# Fitting an antibody Fv to a charged, loop-rich face of ATP synthase subunit F

The chemical problem at this site was how to cover a surface that mixed charged side chains, exposed loop backbone and scattered hydrophobic residues. Polar groups give up water when they are buried, so they generally need a partner in return. The target was subunit F of the A-type ATP synthase from Pyrococcus furiosus.

Target sequence: MKIVVMGDSDTVVGFRLAGVHEAYEYDESLESVERARNKLRELLERDDVGIILITERLAQRIGSLPEVKFPIILQIPDKFGSIYGEDILRDVVRRAIGVELKR

Starting Fv: VH: EVQLVQSGAEVKKPGSSVKVSCKASGYTFTSYWMHWVRQAPGQGLEWIGEILPDDDLTNYNQKFKDRATLTVDKSTSTAYMELSSLRSEDTAVYYCARLLPLPGQFNSLDIWGQGTLVTVSS VL: DIQMTQSPSSVSASVGDRVTITCKASQGILYSVAWYQQKPGKSPKLLIYAAGNRASGVPSRFSDSGSGTDFTLTISSLQPEDFATYFCQQNFDPPYTFGGGTKVEIK

Backbone model:
Amino acid sequence: MKIVVMGDSDTVVGFRLAGVHEAYEYDESLESVERARNKLRELLERDDVGIILITERLAQRIGSLPEVKFPIILQIPDKFGSIYGEDILRDVVRRAIGVELKR
Amino acid sequence: EVQLVQSGAEVKKPGSSVKVSCKASGYTFTSYWMHWVRQAPGQGLEWIGEILPDDDLTNYNQKFKDRATLTVDKSTSTAYMELSSLRSEDTAVYYCARLLPLPGQFNSLDIWGQGTLVTVSS
Amino acid sequence: DIQMTQSPSSVSASVGDRVTITCKASQGILYSVAWYQQKPGKSPKLLIYAAGNRASGVPSRFSDSGSGTDFTLTISSLQPEDFATYFCQQNFDPPYTFGGGTKVEIK
Repeated sequence: MKIVVMGDSDTVVGFRLAGVHEAYEYDESLESVERARNKLRELLERDDVGIILITERLAQRIGSLPEVKFPIILQIPDKFGSIYGEDILRDVVRRAIGVELKR
Repeated sequence: EVQLVQSGAEVKKPGSSVKVSCKASGYTFTSYWMHWVRQAPGQGLEWIGEILPDDDLTNYNQKFKDRATLTVDKSTSTAYMELSSLRSEDTAVYYCARLLPLPGQFNSLDIWGQGTLVTVSS
Repeated sequence: DIQMTQSPSSVSASVGDRVTITCKASQGILYSVAWYQQKPGKSPKLLIYAAGNRASGVPSRFSDSGSGTDFTLTISSLQPEDFATYFCQQNFDPPYTFGGGTKVEIK
């Protein structure tokens, strides 16, 4: 099963050196974001991809990401750090452990 | 405590424009997509478009591309939807809604404004 | 554009009944569907998103199933407060279209 990274030039170079199987580079232009969206759909249809690493910035600009049970899609920070604040971290923790505010 | 509060009801004549506001509070406004959806009386929901406030990046439903304009004012955490060349069939409740802010996989509209009724009549 | 065909348009049922609502996408959308409840005069409320995740405060009698093109929302034991209109939405590719809605009426 392959590990694929999608993100900016600096992130892609770093993960390529770390040994990911495929790396795809995108910038902030509308055309580049659309190419990233299309590539993501393509990767989700492949049977040899196990993990997709996508930078938080690229995922944010794509917006709605396709929903799948497999492969694992993991958002990673780029060299400028995480763009999500404390409010999203709280929601992620709540959902990950299944805790609802009103039980 | 996350809230989206919209401007009040509007009555407009055909051919005019309307600008609906949506003020966000309780979260980092610039980091999350804001969507706009409308509902004509007795009908279903229709997606108009979306905007990412940080970059003013927009996507529009092609049906509205020539008439709808989405903008934001980051200093007031307010999103705006302007619809021009109004017709009677544009009579609807217009909603703003925030994209669910989970990194990874959960992409749905979790918080909605109360809605703004726009009535277009002669 | 991806069309979401929702059925039935309305259903009349008794308290305790099992209600099933379906949405069919015009193309494969993986698990990329969300379900909303709307009560008269109110904004839509998120019920379920992606692969059976219930939004906060949503009772366990609400569940969904399906992938690809065919999706269902099930209310396992209808309660009086479930009188509302229900919508599916695909969130796979913009424009993020909705189904036509299903009005659930309590007899």

All structures and outcomes here were computed, so each verdict reflects a modelled interface and no laboratory measurement. HC and LC mark the binder's heavy and light chains, each numbered sequentially rather than by an antibody scheme, and residues with no chain label belong to the target. Each candidate was made from, and compared with, the best design so far, called the incumbent.

## 1. HC L102Y, HC N107L and LC F92I

The combination of HC L102Y, HC N107L and LC F92I scored far below the starting design and was dropped. HC N107 had hydrogen-bonded to the backbone of target L65, while HC L102 lay against D91 and LC F92 against P66. A leucine side chain cannot form such a bond, which may have contributed, but the new complex was too uncertain to assign blame.

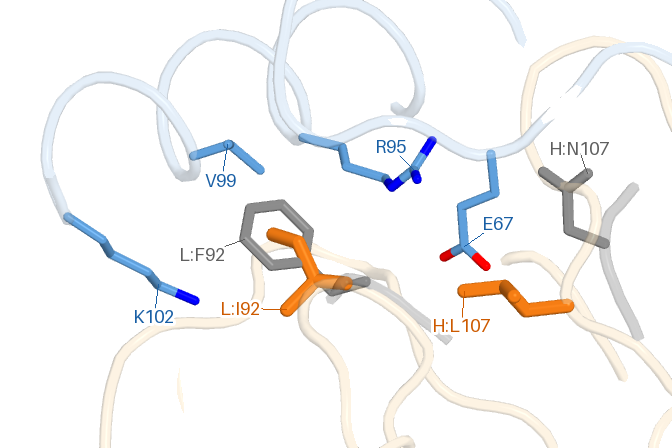
HC N107L and LC F92I with the old binder overlaid on the new pose, showing old side chains in gray, new ones in orange and target E67, R95, V99 and K102 in blue. Each close-up shows one of several predicted models, with close polar atoms joined by dashes; the description keeps to bonds found in a majority of the models.

## 2. HC W33N, HC G104L and LC A50Y

Together, HC W33N, HC G104L and LC A50Y were predicted to diminish binding sharply. In CDR-H1, HC W33 had covered target G63 and hydrogen-bonded to the Q60 backbone. HC G104 had grazed L65 and Q75, and LC A50 had grazed E67. No reliable pose emerged, so losing the indole and crowding the small positions both remained plausible causes.

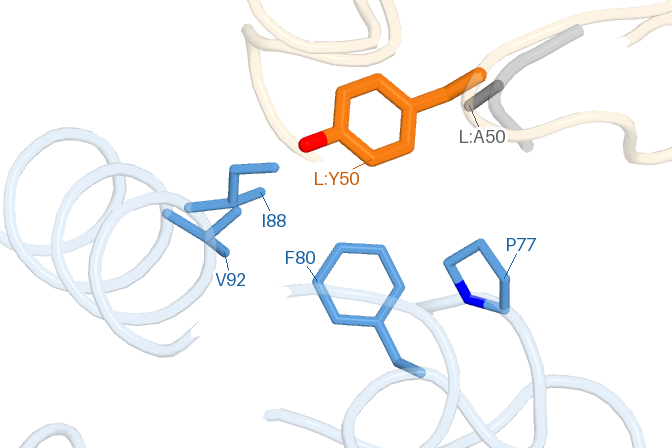
LC A50Y, with the old binder overlaid on the new pose, and target P77, F80, I88 and V92.

## 3. HC T28H, HC L100D and LC S56N

With HC T28H, HC L100D and LC S56N, predicted binding was essentially unchanged, and the incumbent stayed. None of these positions had held a steady contact, and afterwards only HC H28 brushed the target, at I83. The pose shifted, bringing HC S31 to I83 and Y84 while HC Y32 left Y84 and LC L30 left V68. The gains and losses may have cancelled.

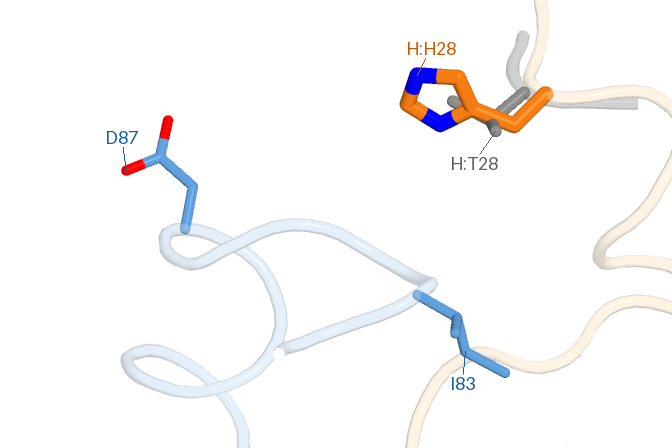
HC T28H with target I83 and D87.

## 4. HC N107H, LC S32N and LC Y49W

The candidate carrying HC N107H, LC S32N and LC Y49W was a much poorer predicted binder. HC N107 and LC S32 had hydrogen-bonded to the target loop's backbone at L65 and E67, respectively, whereas framework residue LC Y49 had no lasting contact. Larger side chains could have spoiled this close polar fit, although the resulting pose was too doubtful to confirm it.

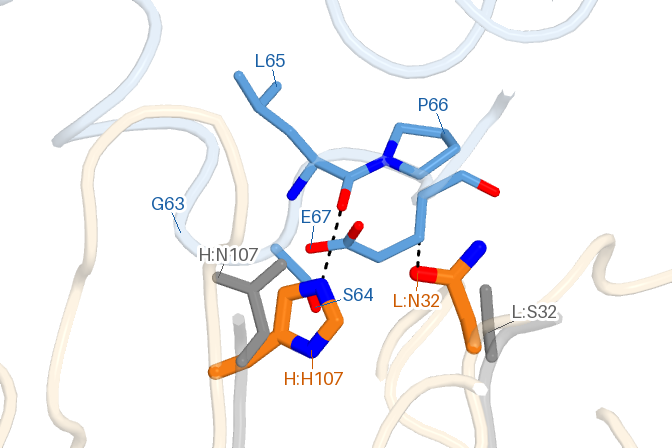
HC N107H and LC S32N with the target loop from G63 to E67.

## 5. HC L52N, HC D54Y and LC N91A

Predicted binding was reduced by HC L52N, HC D54Y and LC N91A as a set. HC L52 had rested against target Q60, and HC D54 had no regular partner. LC N91 had bonded to S64 through its own backbone, which alanine could in principle still do. Replacing leucine with a polar amide was one possible cost, but the binder could not be placed reliably.

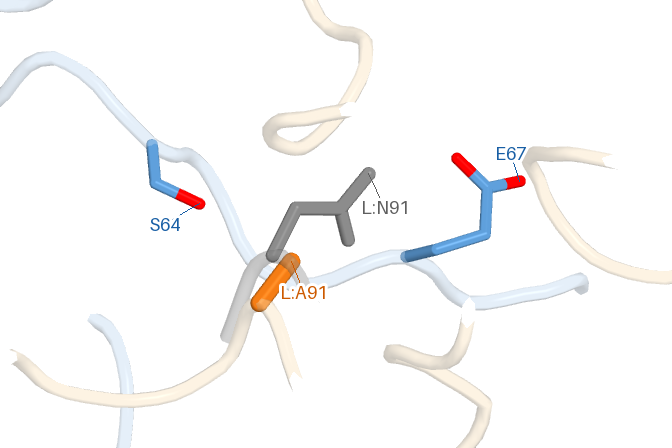
LC N91A with target S64 and E67.

## 6. HC P101V and LC D93Q

HC P101V with LC D93Q scored about level with the incumbent and was not kept. HC P101's contact with target I88 loosened, and neutral LC Q93 gave up the salt bridge to R41. New hydrogen bonds from CDR-H1 to I83, D87 and R90 may have compensated, so the tie did not show that the salt bridge was worthless.

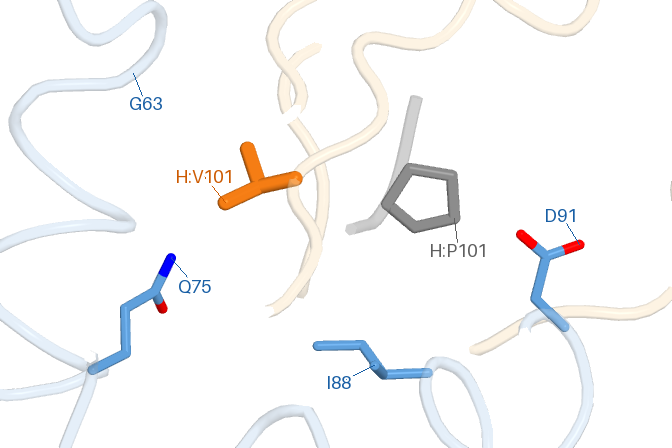
HC P101V with target G63, Q75, I88 and D91.

## 7. HC Q105N

The single edit HC Q105N scored slightly above the starting design and gave a new incumbent. This CDR-H3 glutamine had skimmed target E67 and V68. Asparagine, the same amide on a shorter arm, skimmed only E67, and LC S32 lost its close fit against that residue. The contacts did not explain the small gain.

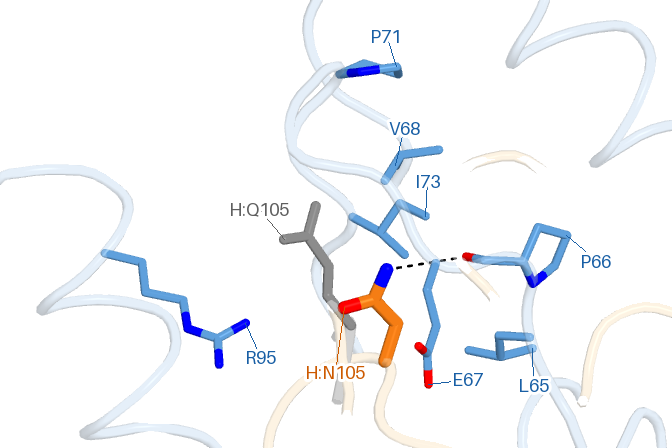
HC Q105N with target L65, P66, E67, V68, P71, I73 and R95.

## 8. HC L57W

HC L57W made no appreciable difference to predicted binding, so leucine stayed. From CDR-H2, the leucine had only lightly touched target L30 and R61 in the incumbent, while tryptophan spread across E28, S29, L30, V33 and R61. Covering this partly charged patch perhaps cost as much in desolvation as it returned in packing.

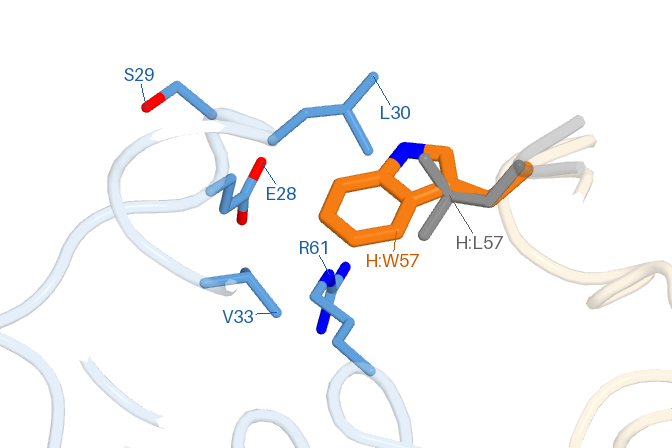
HC L57W with target E28, S29, L30, V33 and R61.

## 9. HC P101Q, HC N107T and LC Y31N

HC P101Q, HC N107T and LC Y31N were jointly expected to hurt and were discarded. LC Y31 had lain along target E67, V68 and K69, pairing its backbone with that of E67. HC N107 had bonded to the L65 backbone, and HC P101 had just reached Y84. Asparagine offers much less surface than tyrosine, a possible cause that the uncertain new pose could not establish.

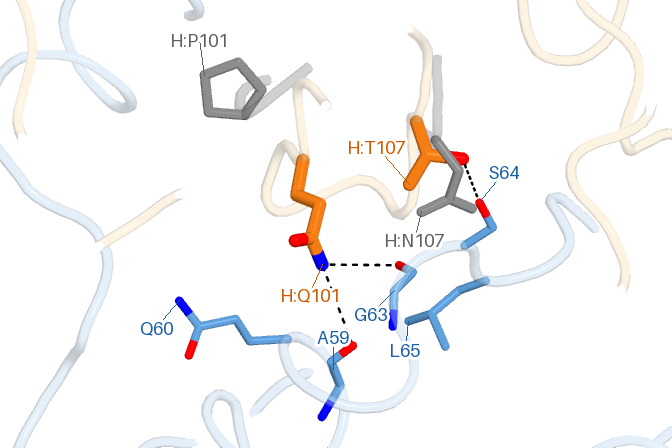
HC N107T and HC P101Q, with the old binder overlaid on the new pose, and target A59, Q60, G63, S64 and L65.

## 10. HC Y32H, HC L99F and HC N107S

Combining HC Y32H, HC L99F and HC N107S probably reduced predicted binding, and the incumbent held. HC H32 lost the tyrosine's contact with target Y84, and LC F92 came away from R41. However, HC F99 settled onto G63 and S64, where leucine had scarcely reached G63, and HC S107 traded the bond to L65 for bonds to S64 and E67. The lost aromatic contacts may have outweighed these gains, but no edit was tested alone.

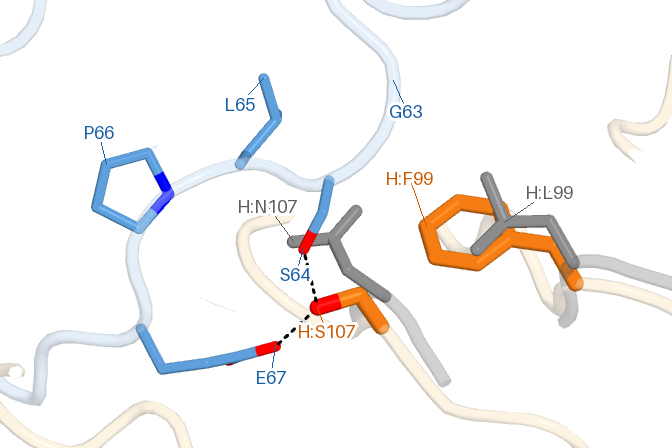
HC N107S and HC L99F with target G63, S64, L65, P66 and E67.

## 11. LC S32H and LC A51L

The pair LC S32H and LC A51L scored far below the incumbent. LC S32 had hydrogen-bonded to the backbone of target E67, with LC A51 at the fringe of E67 and K69. Both edits added bulk, which suggested limited room beside this loop, though there was no trustworthy pose in which to look for a clash.

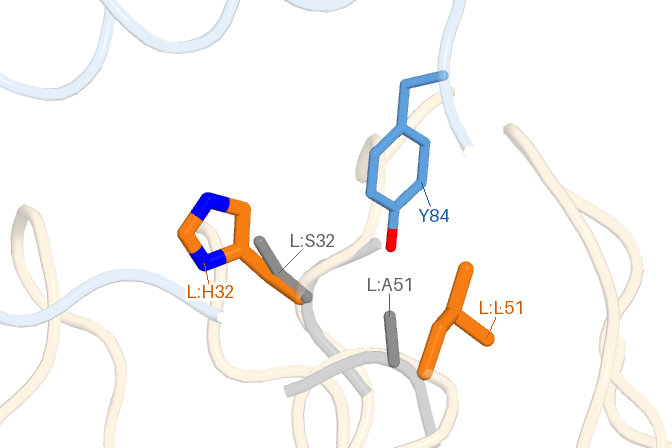
LC A51L and LC S32H, with the old binder overlaid on the new pose, and target Y84.

## 12. HC S108Y, LC Y31E and LC A51N

Predicted binding fell steeply with HC S108Y, LC Y31E and LC A51N. HC S108 had made no consistent contact and LC A51 only marginal ones, but LC Y31 had spanned target E67 to K69. Glutamate removed that ring and could have put a negative charge near E67. This remained an inference, since the complex had no dependable arrangement.

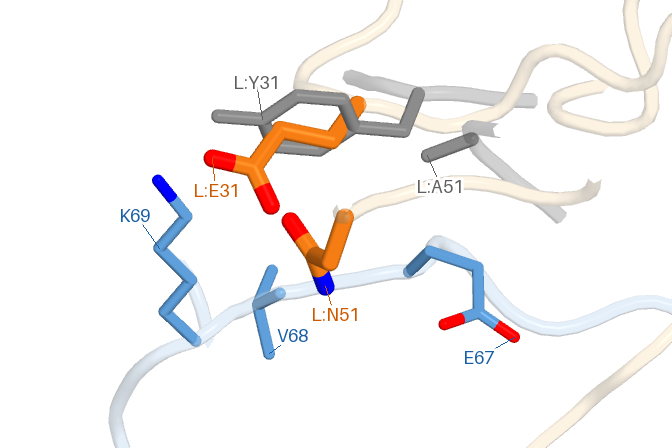
LC Y31E and LC A51N with target E67, V68 and K69.

## 13. HC L99F, HC F106K and LC L30Y

Together, HC L99F, HC F106K and LC L30Y were predicted to boost binding greatly, and all were carried forward. LC Y30 kept the leucine's contact with target V68 and extended to L44. HC F99 again covered G63 and S64, where glycine's lack of a side chain can let a flat ring approach the backbone. HC K106, like the phenylalanine before it, only grazed E67, though its charge was now complementary. Credit could not be divided, and HC L99F had also appeared in a probably poorer candidate.

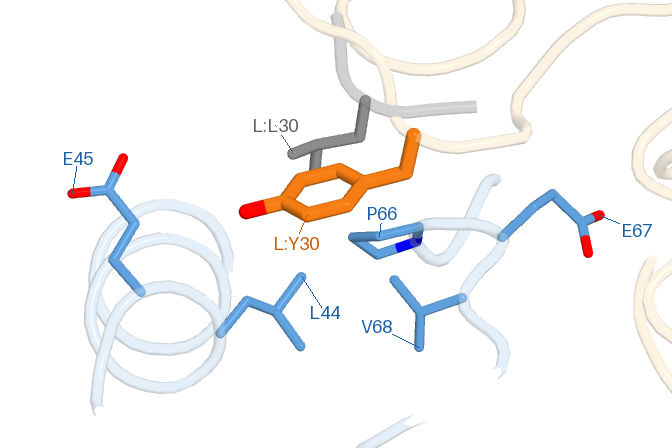
LC L30Y with target L44, E45, P66, E67 and V68.

## 14. HC N107S and LC N91K

HC N107S with LC N91K gave a better predicted binder, which became the incumbent. LC K91 retained the backbone hydrogen bond to target S64 and added a salt bridge to E67. HC S107 gave up the asparagine's bonds to L65 and E67 and kept only light contact with the loop. Elsewhere, HC N105 gained a bond to the I73 backbone and LC P94 met R37. The smaller serine may have made room for lysine to take over at E67, but the edits were not separated.

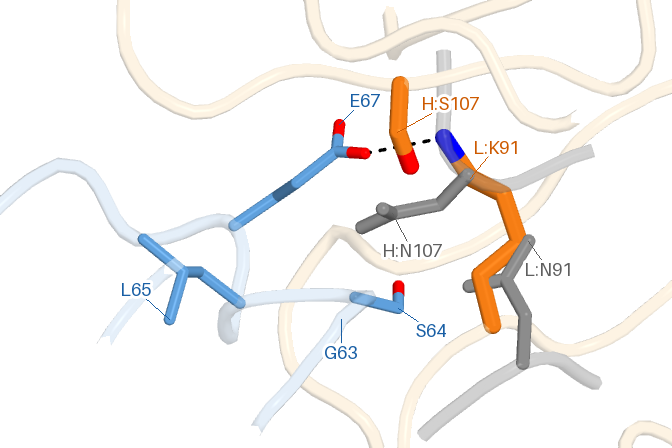
HC N107S and LC N91K with target G63, S64, L65 and E67.

## The resulting design and the target's preferences

Candidate 14 was the best overall, scoring far above the start with a confidently modelled interface. It carried HC L99F, HC Q105N, HC F106K, HC N107S, LC L30Y and LC N91K.

Final Fv: VH: EVQLVQSGAEVKKPGSSVKVSCKASGYTFTSYWMHWVRQAPGQGLEWIGEILPDDDLTNYNQKFKDRATLTVDKSTSTAYMELSSLRSEDTAVYYCARFLPLPGNKSSLDIWGQGTLVTVSS VL: DIQMTQSPSSVSASVGDRVTITCKASQGIYYSVAWYQQKPGKSPKLLIYAAGNRASGVPSRFSDSGSGTDFTLTISSLQPEDFATYFCQQKFDPPYTFGGGTKVEIK

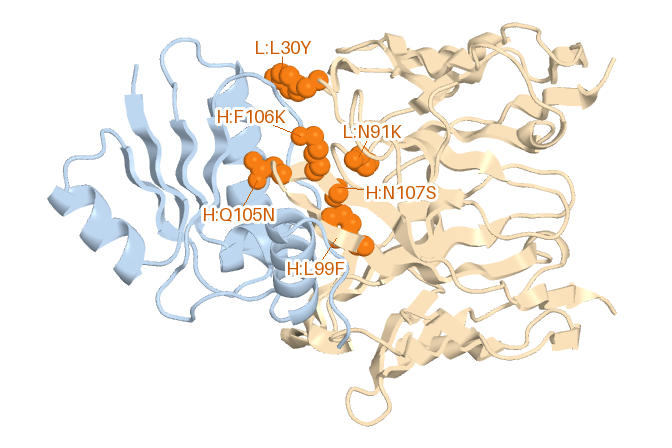
The whole final complex, with the target in pale blue, the binder in pale orange and side chains that differ from the start as orange spheres.

The predictions favored aromatic cover around the target loop from G63 to K69: HC W33 and HC F99 over G63, LC Y96 at S64, LC F92 at P66, LC Y30 between V68 and L44, and LC Y31 along E67 and K69. Beyond the loop, HC Y32 met Y84 and D87, and HC L52 and HC L57 gave nonpolar contact at R61. Short polar side chains suited exposed backbone, as with LC S32 at E67 and HC N105 at I73. The favored design also paired charges: LC K91 with E67, LC D93 with R41, and HC D55 with R57 and R61.

The predictions argued against removing the rings of HC W33 or LC Y31, enlarging LC S32, LC A50 or LC A51, and placing leucine, histidine or threonine at HC 107, where even serine's outcome varied with its companions. All of these warnings came from grouped edits. Extra surface alone, as at HC 57, brought no predicted benefit.